# Editing a minibinder against a DUF4430 domain-containing protein

The target is a DUF4430 domain-containing protein from a Deltaproteobacteria bacterium.

Target sequence: MRPLSGVIVKTSTPGKFEKQMIEVTVTIDFGPTGRRPFEALVTVPDKSTVLDVLWNRLPVTTSPRYGMEHFVEEIDGVKNDFASDRGWRFEVNGRSSNVPAERYLVRNGDWIKWLYLVGSCS

Starting binder: QVDPDVKLSEEERAEYKFGAKLYYQYLPGYSDEYYEKYKNLSKATDAELVQINLEQKKYIKENAQ

Predicted structure:
């Protein structure tokens, strides 16, 4: 019987302490498109950005806008439509951010939500 | 320095309006002062939209981490 209380979980001291994996939750709300929301638990390296997490899970198109190099234009076939006041934004832990997705460093346990904005009705 | 007679294409105008709404309506941390200044973007002139866009680009380049 070697289950293993006798098994040392070995290499608990790897040579790359800063390269740990973290887990984050990603939710994509496609708004009025009729698409079901997407949700996943995503494992990424420490120091990954909000954009990195998105990029690893769904097809994404970006372009330079608003002082960002990689403003999100399209997620999984759903494009921004500025004439109809629809476009992508994200929240982390229920709060909007003034740090772009390309620079927002996620932390373990963060909840990232992308929302396809609908109109200017409040 | 924004030319008061600047003209935006329809596409540019829509883009600039969306960007302004994204930052002042949905980004906690923009001051109430900014919101009050630009809350009625449907009536903004093209020059005002260009000014807002320049201010937001500068903010993003200098301050976003």
């Amino acid at each position: 019987m070697r289950p293993l209380s006798g098994v040392i979980v070995k290499t608990s001291t790897p040579g790359k302490f800063e390269k740990q994996m973290i887990e984050v939750t990603v939710t994509i709300d496609f708004g009025p498109t009729g698409r079901r929301p997407f949700e996943a638990l995503v494992t990424v390296p420490d120091k990954s950005t909000v954009l990195d997490v998105l990029w690893n899970r769904l097809p994404v198109t970006t372009s330079p806008r608003y002082g960002m190099e990689h403003f999100v234009e399209e997620i999984d076939g759903v494009k921004n439509d500025f004439a109809s006041d629809r476009g992508w934004r994200f929240e982390v832990n229920g709060r909007s951010s003034n740090v772009p997705a390309e620079r927002y460093l996620v932390r373990n346990g963060d909840w990232i939500k992308w929302l396809y904005l609908v109109g200017s009705c409040s | 320095q924004v030319d008061p007679d600047v003209k935006l294409s329809e596409e540019e105008r829509a883009e600039y309006k969306f960007g302004a709404k994204l930052y002042y309506q949905y980004l906690p941390g923009y001051s109430d002062e900014y919101y009050e200044k630009y809350k009625n973007l449907s009536k903004a002139t093209d020059a005002e939209l260009v000014q807002i866009n320049l201010e937001q680009k500068k903010y993003i380049k200098e301050n976003a981490q």

All structures and binding outcomes here come from computation, and none has been measured.

## The binder's tail and the flanking helices

The first design carries A64P, and predicted affinity is about unchanged. Ala64, in the binder's tail, rests on the target's Pro100 and hydrogen-bonds through its backbone to Arg103. Proline only grazes Arg103, but binder Asn63 picks up a backbone hydrogen bond to that arginine, which may compensate. The starting sequence remains the working design.

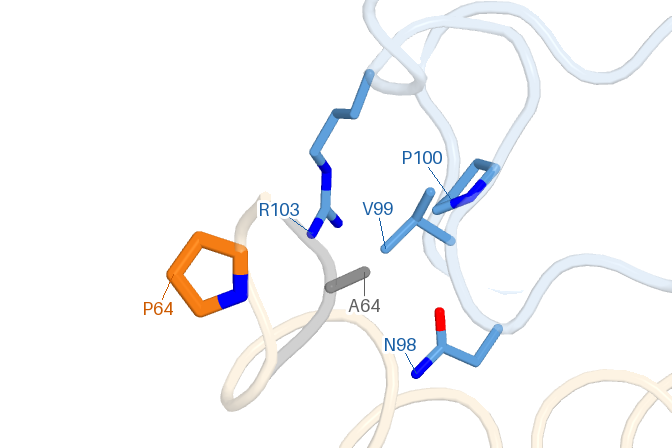
A64P beside target Pro100 and Arg103, with the old side chain in gray, the new one in orange and target residues in blue. The close-ups each come from a single predicted structure, whose polar contacts are dashed; the discussion ignores those that don't recur across predictions.

With G19L/I60Q, predicted affinity falls sharply. Gly19 in helix 1 lies just within reach of the target's Tyr66, while Ile60 in helix 3 sits against target Gly67 and Pro100. The variant has no reliable docked position. Leucine may crowd the interface, or glutamine may be too polar to replace isoleucine, but the pair cannot be separated.

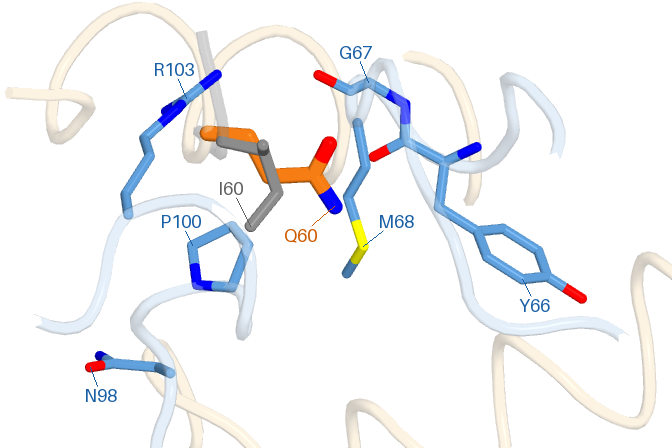
I60Q near target Gly67, Pro100 and Arg103, with the variant laid onto the earlier pose.

K21P/Y59L is far inferior by the score. Binder Lys21 forms a salt bridge with the target's Asp85, and Tyr59 in helix 3 brushes target Asn98. Again the binder cannot be placed with confidence. Proline removes the charge and tends to break a helix, making it a plausible cause, though the leucine may contribute.

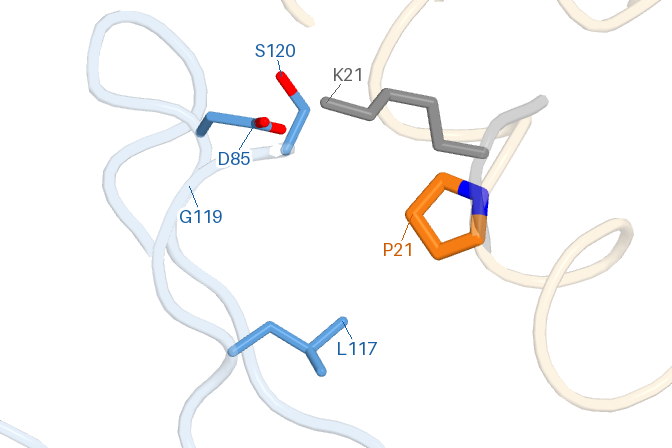
K21P near target Asp85, with the variant laid onto the earlier pose.

## Helix 1 along the target's surface

F18M leaves predicted affinity roughly where it was. Phe18 lies against the target's Phe71, Phe82 and Gly87. Methionine keeps Phe82 and Gly87, gives up Phe71, and reaches Asp85, Arg86 and Leu117. A flexible hydrophobic chain can apparently stand in for the ring, but the working design keeps phenylalanine.

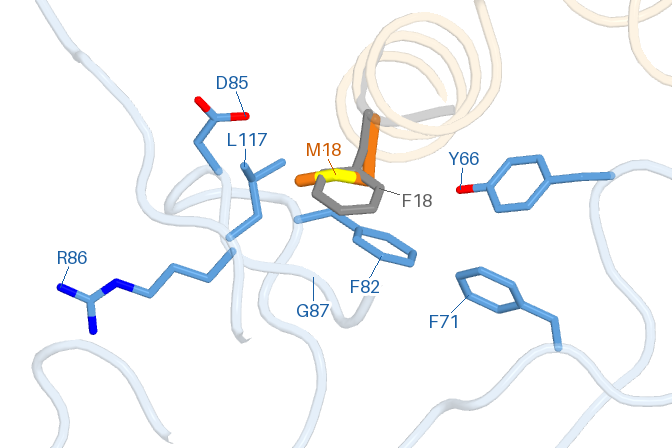
F18M among target Phe71, Phe82, Gly87 and Leu117.

Shortening an acid with E15D is predicted to destabilize the complex. Binder Glu15 makes a salt bridge to the target's Arg65 and a backbone hydrogen bond to Tyr66, and leans on both residues and Phe82. Aspartate preserves those bonds and adds another to Tyr66, yet no longer lies along Arg65. The tail's hydrogen bond from Ala64 to target Arg103 also goes. Length seems to matter as well as charge.

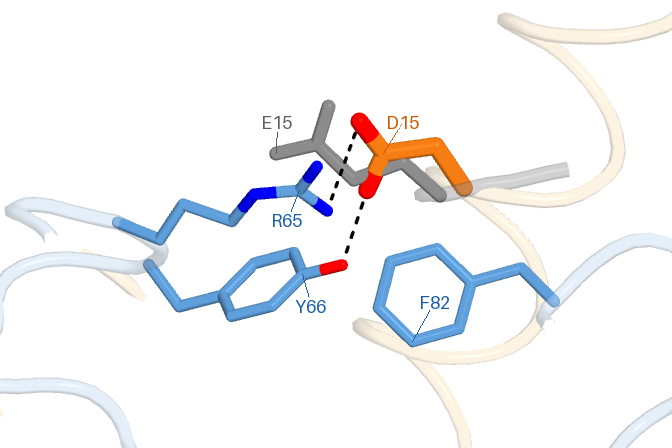
E15D beside target Arg65, Tyr66 and Phe82.

For L22F, the score is essentially level. Binder Leu22 makes only glancing contact with the target's Phe71 and Arg89, whereas phenylalanine settles against Leu117 and Gly119. The position appears to have room for a larger hydrophobic group, but the new contacts bring no clear gain, and leucine stays.

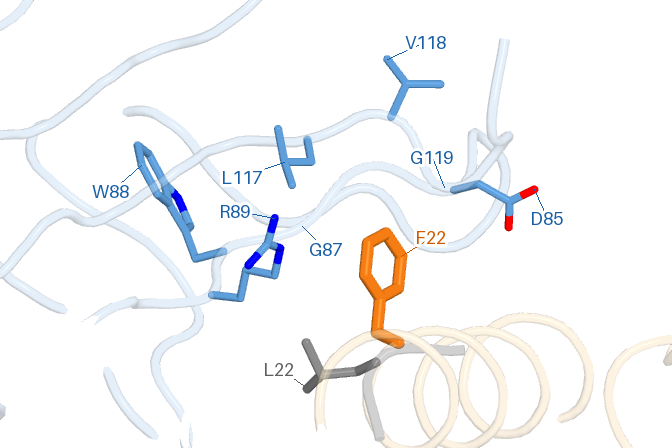
L22F near target Arg89, Leu117 and Gly119.

Combining E15D/Y59T makes predicted affinity fall steeply. Binder Glu15 and Tyr59 face the target's Arg65 and Asn98 respectively, and with both replaced no convincing complex emerges. Aspartate alone is less damaging, so threonine probably adds to the loss. It is smaller than tyrosine and less comfortable in a helix.

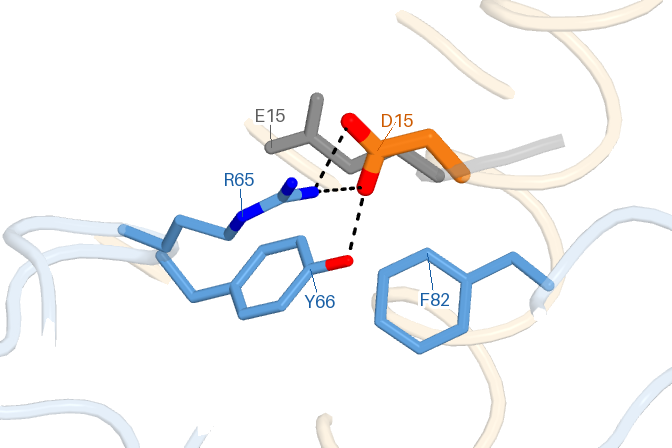
E15D, from the E15D/Y59T design, with target Arg65, Tyr66 and Phe82.

With Y26M, predicted affinity rises. Binder Tyr26 lies against the target's Arg89 and Leu117, while methionine contacts a different patch, the loop formed by Asn98, Val99 and Pro100. Its slender, flexible chain may follow that surface more easily than a rigid ring can. This becomes the working design.

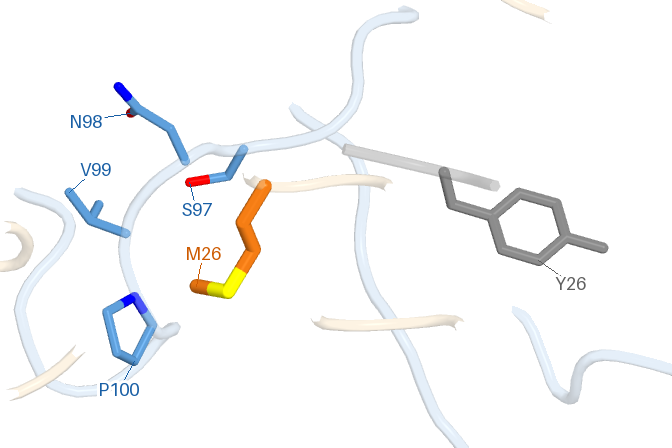
Y26M beside target Asn98, Val99 and Pro100, with the old binder laid onto the new pose.

L22K is predicted to destabilize the complex severely. In the new working design, binder Leu22 nestles against the target's Tyr66 and Phe71. Lysine leaves those rings and only skims Trp88 and Arg89. Binder Phe18 loses Phe71 too, and Met26 loses Val99 and Pro100. Since phenylalanine was tolerated earlier, the likely problem is a positive charge in a hydrophobic spot near an arginine.

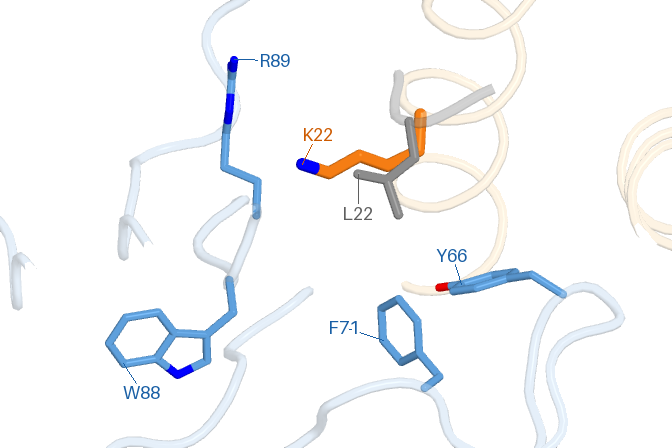
L22K among target Tyr66, Phe71, Trp88 and Arg89.

## The edges of the interface

Y59Q/Q65E is inferior by the score. Binder Tyr59 and the terminal Gln65 lightly touch the target's Asn98 and Arg103 respectively, and neither replacement holds a lasting contact. Glutamate forms no salt bridge with the arginine despite its opposite charge. Binder Met26 also slips off target Pro100, but the loss cannot be assigned to either edit.

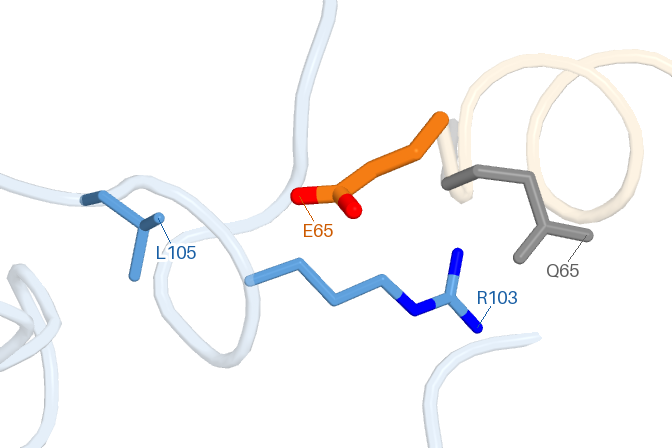
Q65E near target Arg103 and Leu105.

Predicted affinity holds about steady with Q65T. Threonine, like glutamine, only just reaches the target's Arg103, which suggests that the binder's last side chain contributes little. Binder Met26 loses target Val99 at no evident cost. The edit is not carried forward.

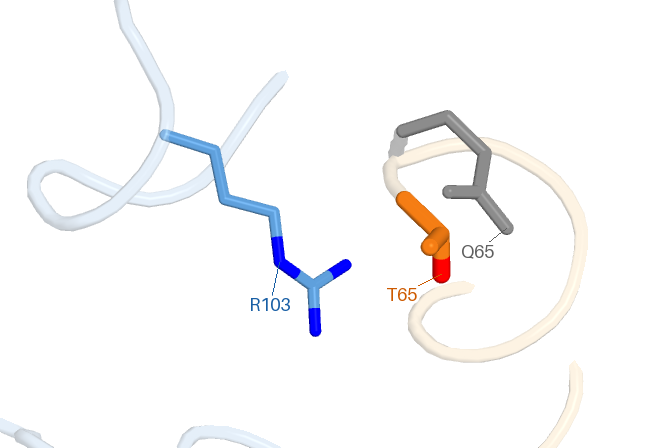
Q65T beside target Arg103.

In helix 2, Y38D makes no appreciable difference to the score. Neither tyrosine nor aspartate keeps a persistent contact with the target in this comparison, which may explain why such a large chemical change passes unnoticed. Tyr38 is retained.

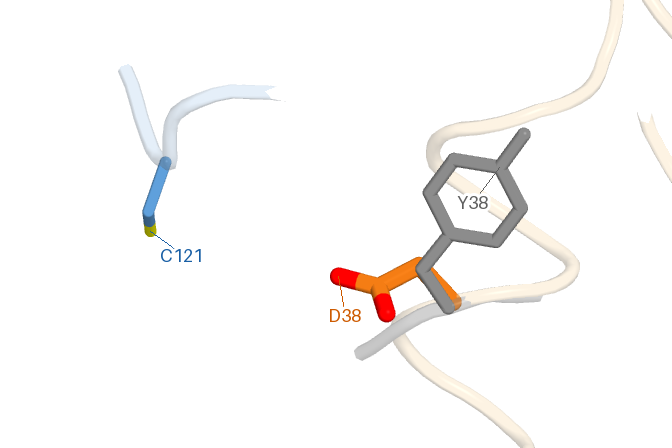
Y38D near target Cys121.

## The target loops around Pro100 and Tyr66

The seemingly conservative M26L makes predicted affinity fall a long way. Binder Met26 spans the target's Asn98, Val99 and Pro100, but leucine touches only Asn98. Both side chains are hydrophobic, so shape is the likelier explanation: leucine is shorter and branched, and tyrosine, also inferior here, is bulky and rigid.

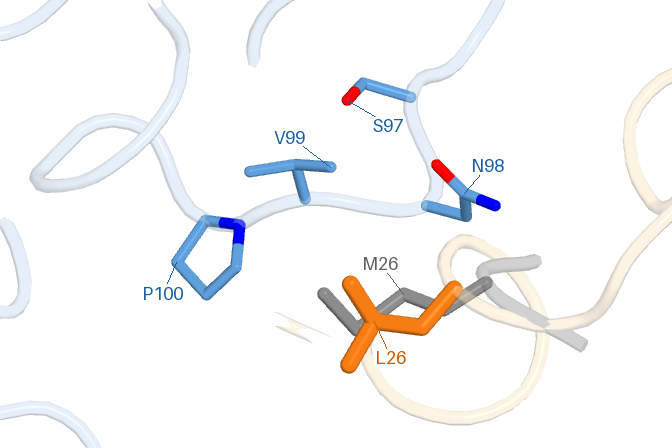
M26L beside target Asn98, Val99 and Pro100.

Y30D/Q56F is predicted to stabilize the complex. Position 30, in a binder loop, stays clear of the target with either residue. In helix 3, Gln56 touches the target's Tyr66, and phenylalanine extends that contact to Met68. Binder Tyr59 also gains a hydrogen bond to the backbone of target Asn98. An aromatic ring suits the tyrosine and methionine surface, although neither edit is tested alone. Both enter the working design.

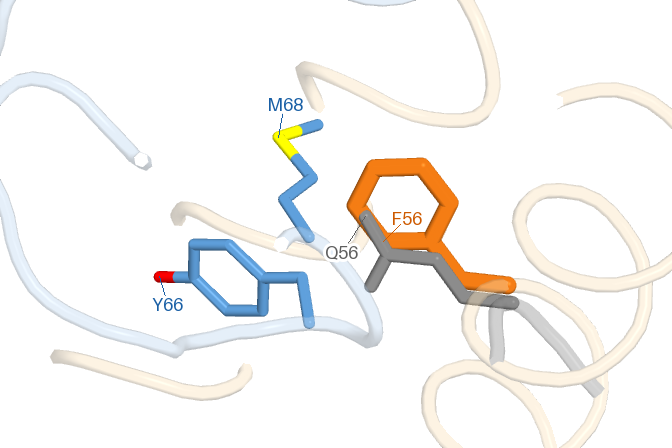
Q56F against target Tyr66 and Met68.

## Around the target's Arg89 and Val118

K21Y is superior by the score. It gives up binder Lys21's salt bridge with the target's Asp85. In exchange, tyrosine lies against Arg89 and Val118 and hydrogen-bonds to Arg89 and the backbone of Gly119. Binder Ala14 and Tyr35 also gain contacts, with target Ala83 and Val118 respectively. A ring with a polar tip seems to suit this mixed surface better than a charge does, and the edit is carried forward.

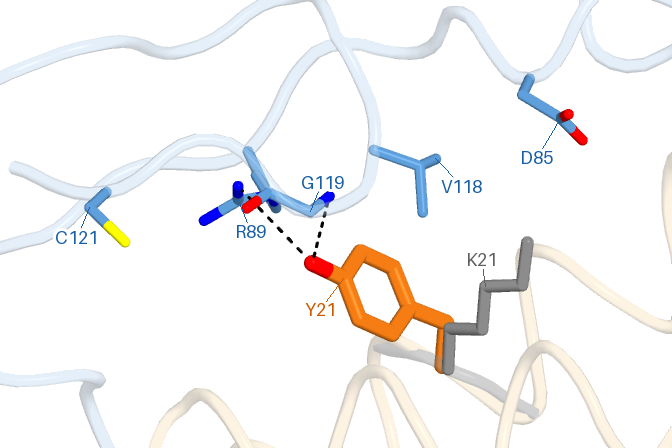
K21Y among target Asp85, Arg89, Val118 and Gly119.

## Aromatic contacts and a binder loop

With F56P/Q65A, predicted affinity falls heavily. Proline loses Phe56's contact with the target's Met68 and scarcely reaches Tyr66, while alanine in the tail loses touch with Arg103. Binder Glu15 and Met26 shed contacts as well. Given the earlier tolerance at position 65, proline in helix 3 is the stronger suspect, though it is not isolated.

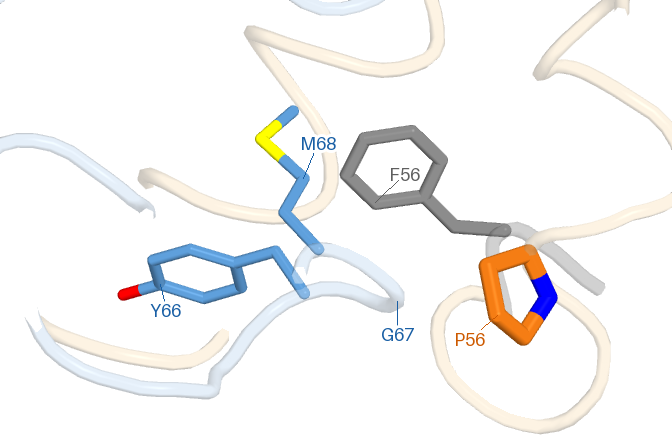
F56P near target Tyr66, Gly67 and Met68.

F18Q is predicted to destabilize the complex greatly. Binder Phe18 now contacts the target's Phe71, Phe82, Gly87 and Val118, and with glutamine there is no trustworthy binding arrangement. Methionine is similar in size to glutamine and was tolerated earlier, so the polar amide is probably what this hydrophobic patch rejects.

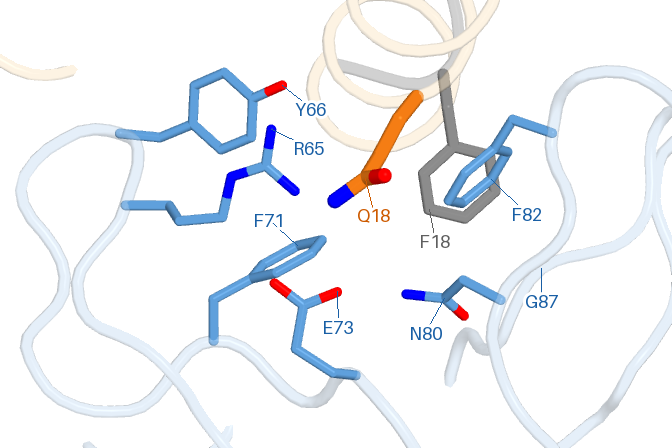
F18Q near target Phe71, Phe82 and Gly87.

Y21S/F56Q proves much inferior by the score. Serine is too short to reproduce Tyr21's hydrogen bonds to the target's Arg89 and Gly119, and only grazes Val118. Glutamine at binder position 56 hydrogen-bonds to the backbone of target Tyr66 but loses Met68. The result is consistent with both rings being useful, without showing which matters more.

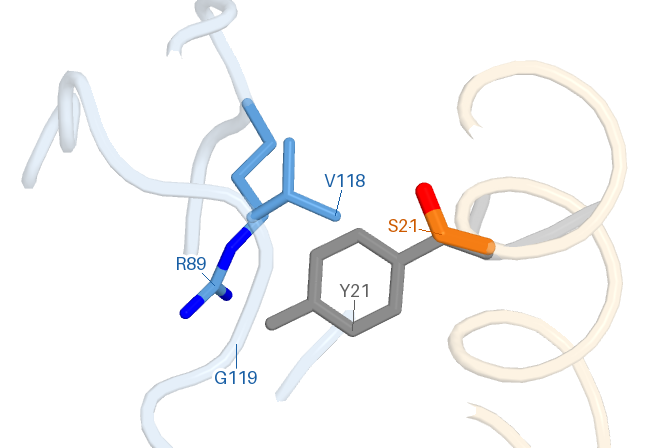
Y21S near target Arg89, Val118 and Gly119.

Predicted affinity falls with P28F. Neither residue at this binder loop position makes sustained contact with the target, so direct contacts do not explain the result. Elsewhere, binder Tyr35 loses target Val118 and Gly119, and Ala14 loses Ala83. Proline may help hold the loop that positions helix 2, and it stays.

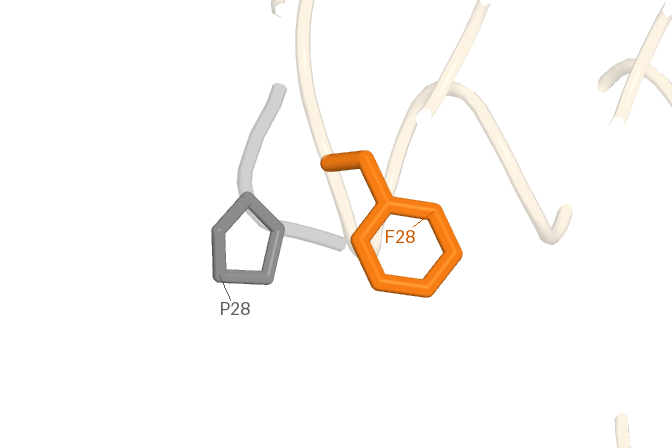
P28F, with no target residue close enough to be drawn.

## What this target wants from a binder

The best design overall carries K21Y/Y26M/Y30D/Q56F. It is far superior to the start by the score, and its interface is predicted with confidence.

Final binder: QVDPDVKLSEEERAEYKFGAYLYYQMLPGDSDEYYEKYKNLSKATDAELVQINLEFKKYIKENAQ

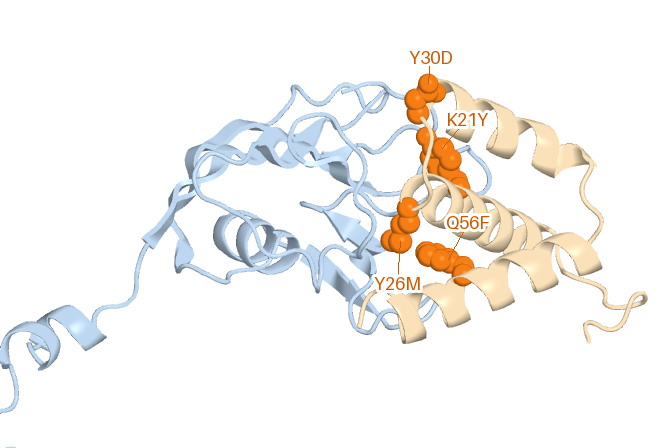
The final complex, with the target in pale blue, the binder in pale orange and side chains that differ from the start as orange spheres.

The predictions favor an interface carried largely by helix 1. Binder position 18 needs a hydrophobic side chain, phenylalanine or methionine, against the target's Phe82 and Gly87. Position 22 also favors a hydrophobic one, with leucine meeting target Tyr66 and Phe71. Around these, the preferred binder residues are glutamate at 15 for target Arg65, tyrosine at 21 for Arg89, Val118 and Gly119, and methionine at 26 for the loop from Asn98 to Pro100.

In helix 3, the best-scoring combination has Phe56 against target Tyr66 and Met68, Tyr59 bonded to the backbone of Asn98, and Ile60 on Gly67 and Pro100. The evidence for these is less direct, because each was changed only alongside another edit. The binder's tail is more forgiving, accepting proline at 64 or threonine at 65.

The predictions argue against a polar amide at 18, a positive charge at 22, a shorter acid at 15 and leucine at 26. Both designs that put proline into a helix fare badly, yet the loop proline at 28 is worth keeping, even though it makes no lasting contact with the target.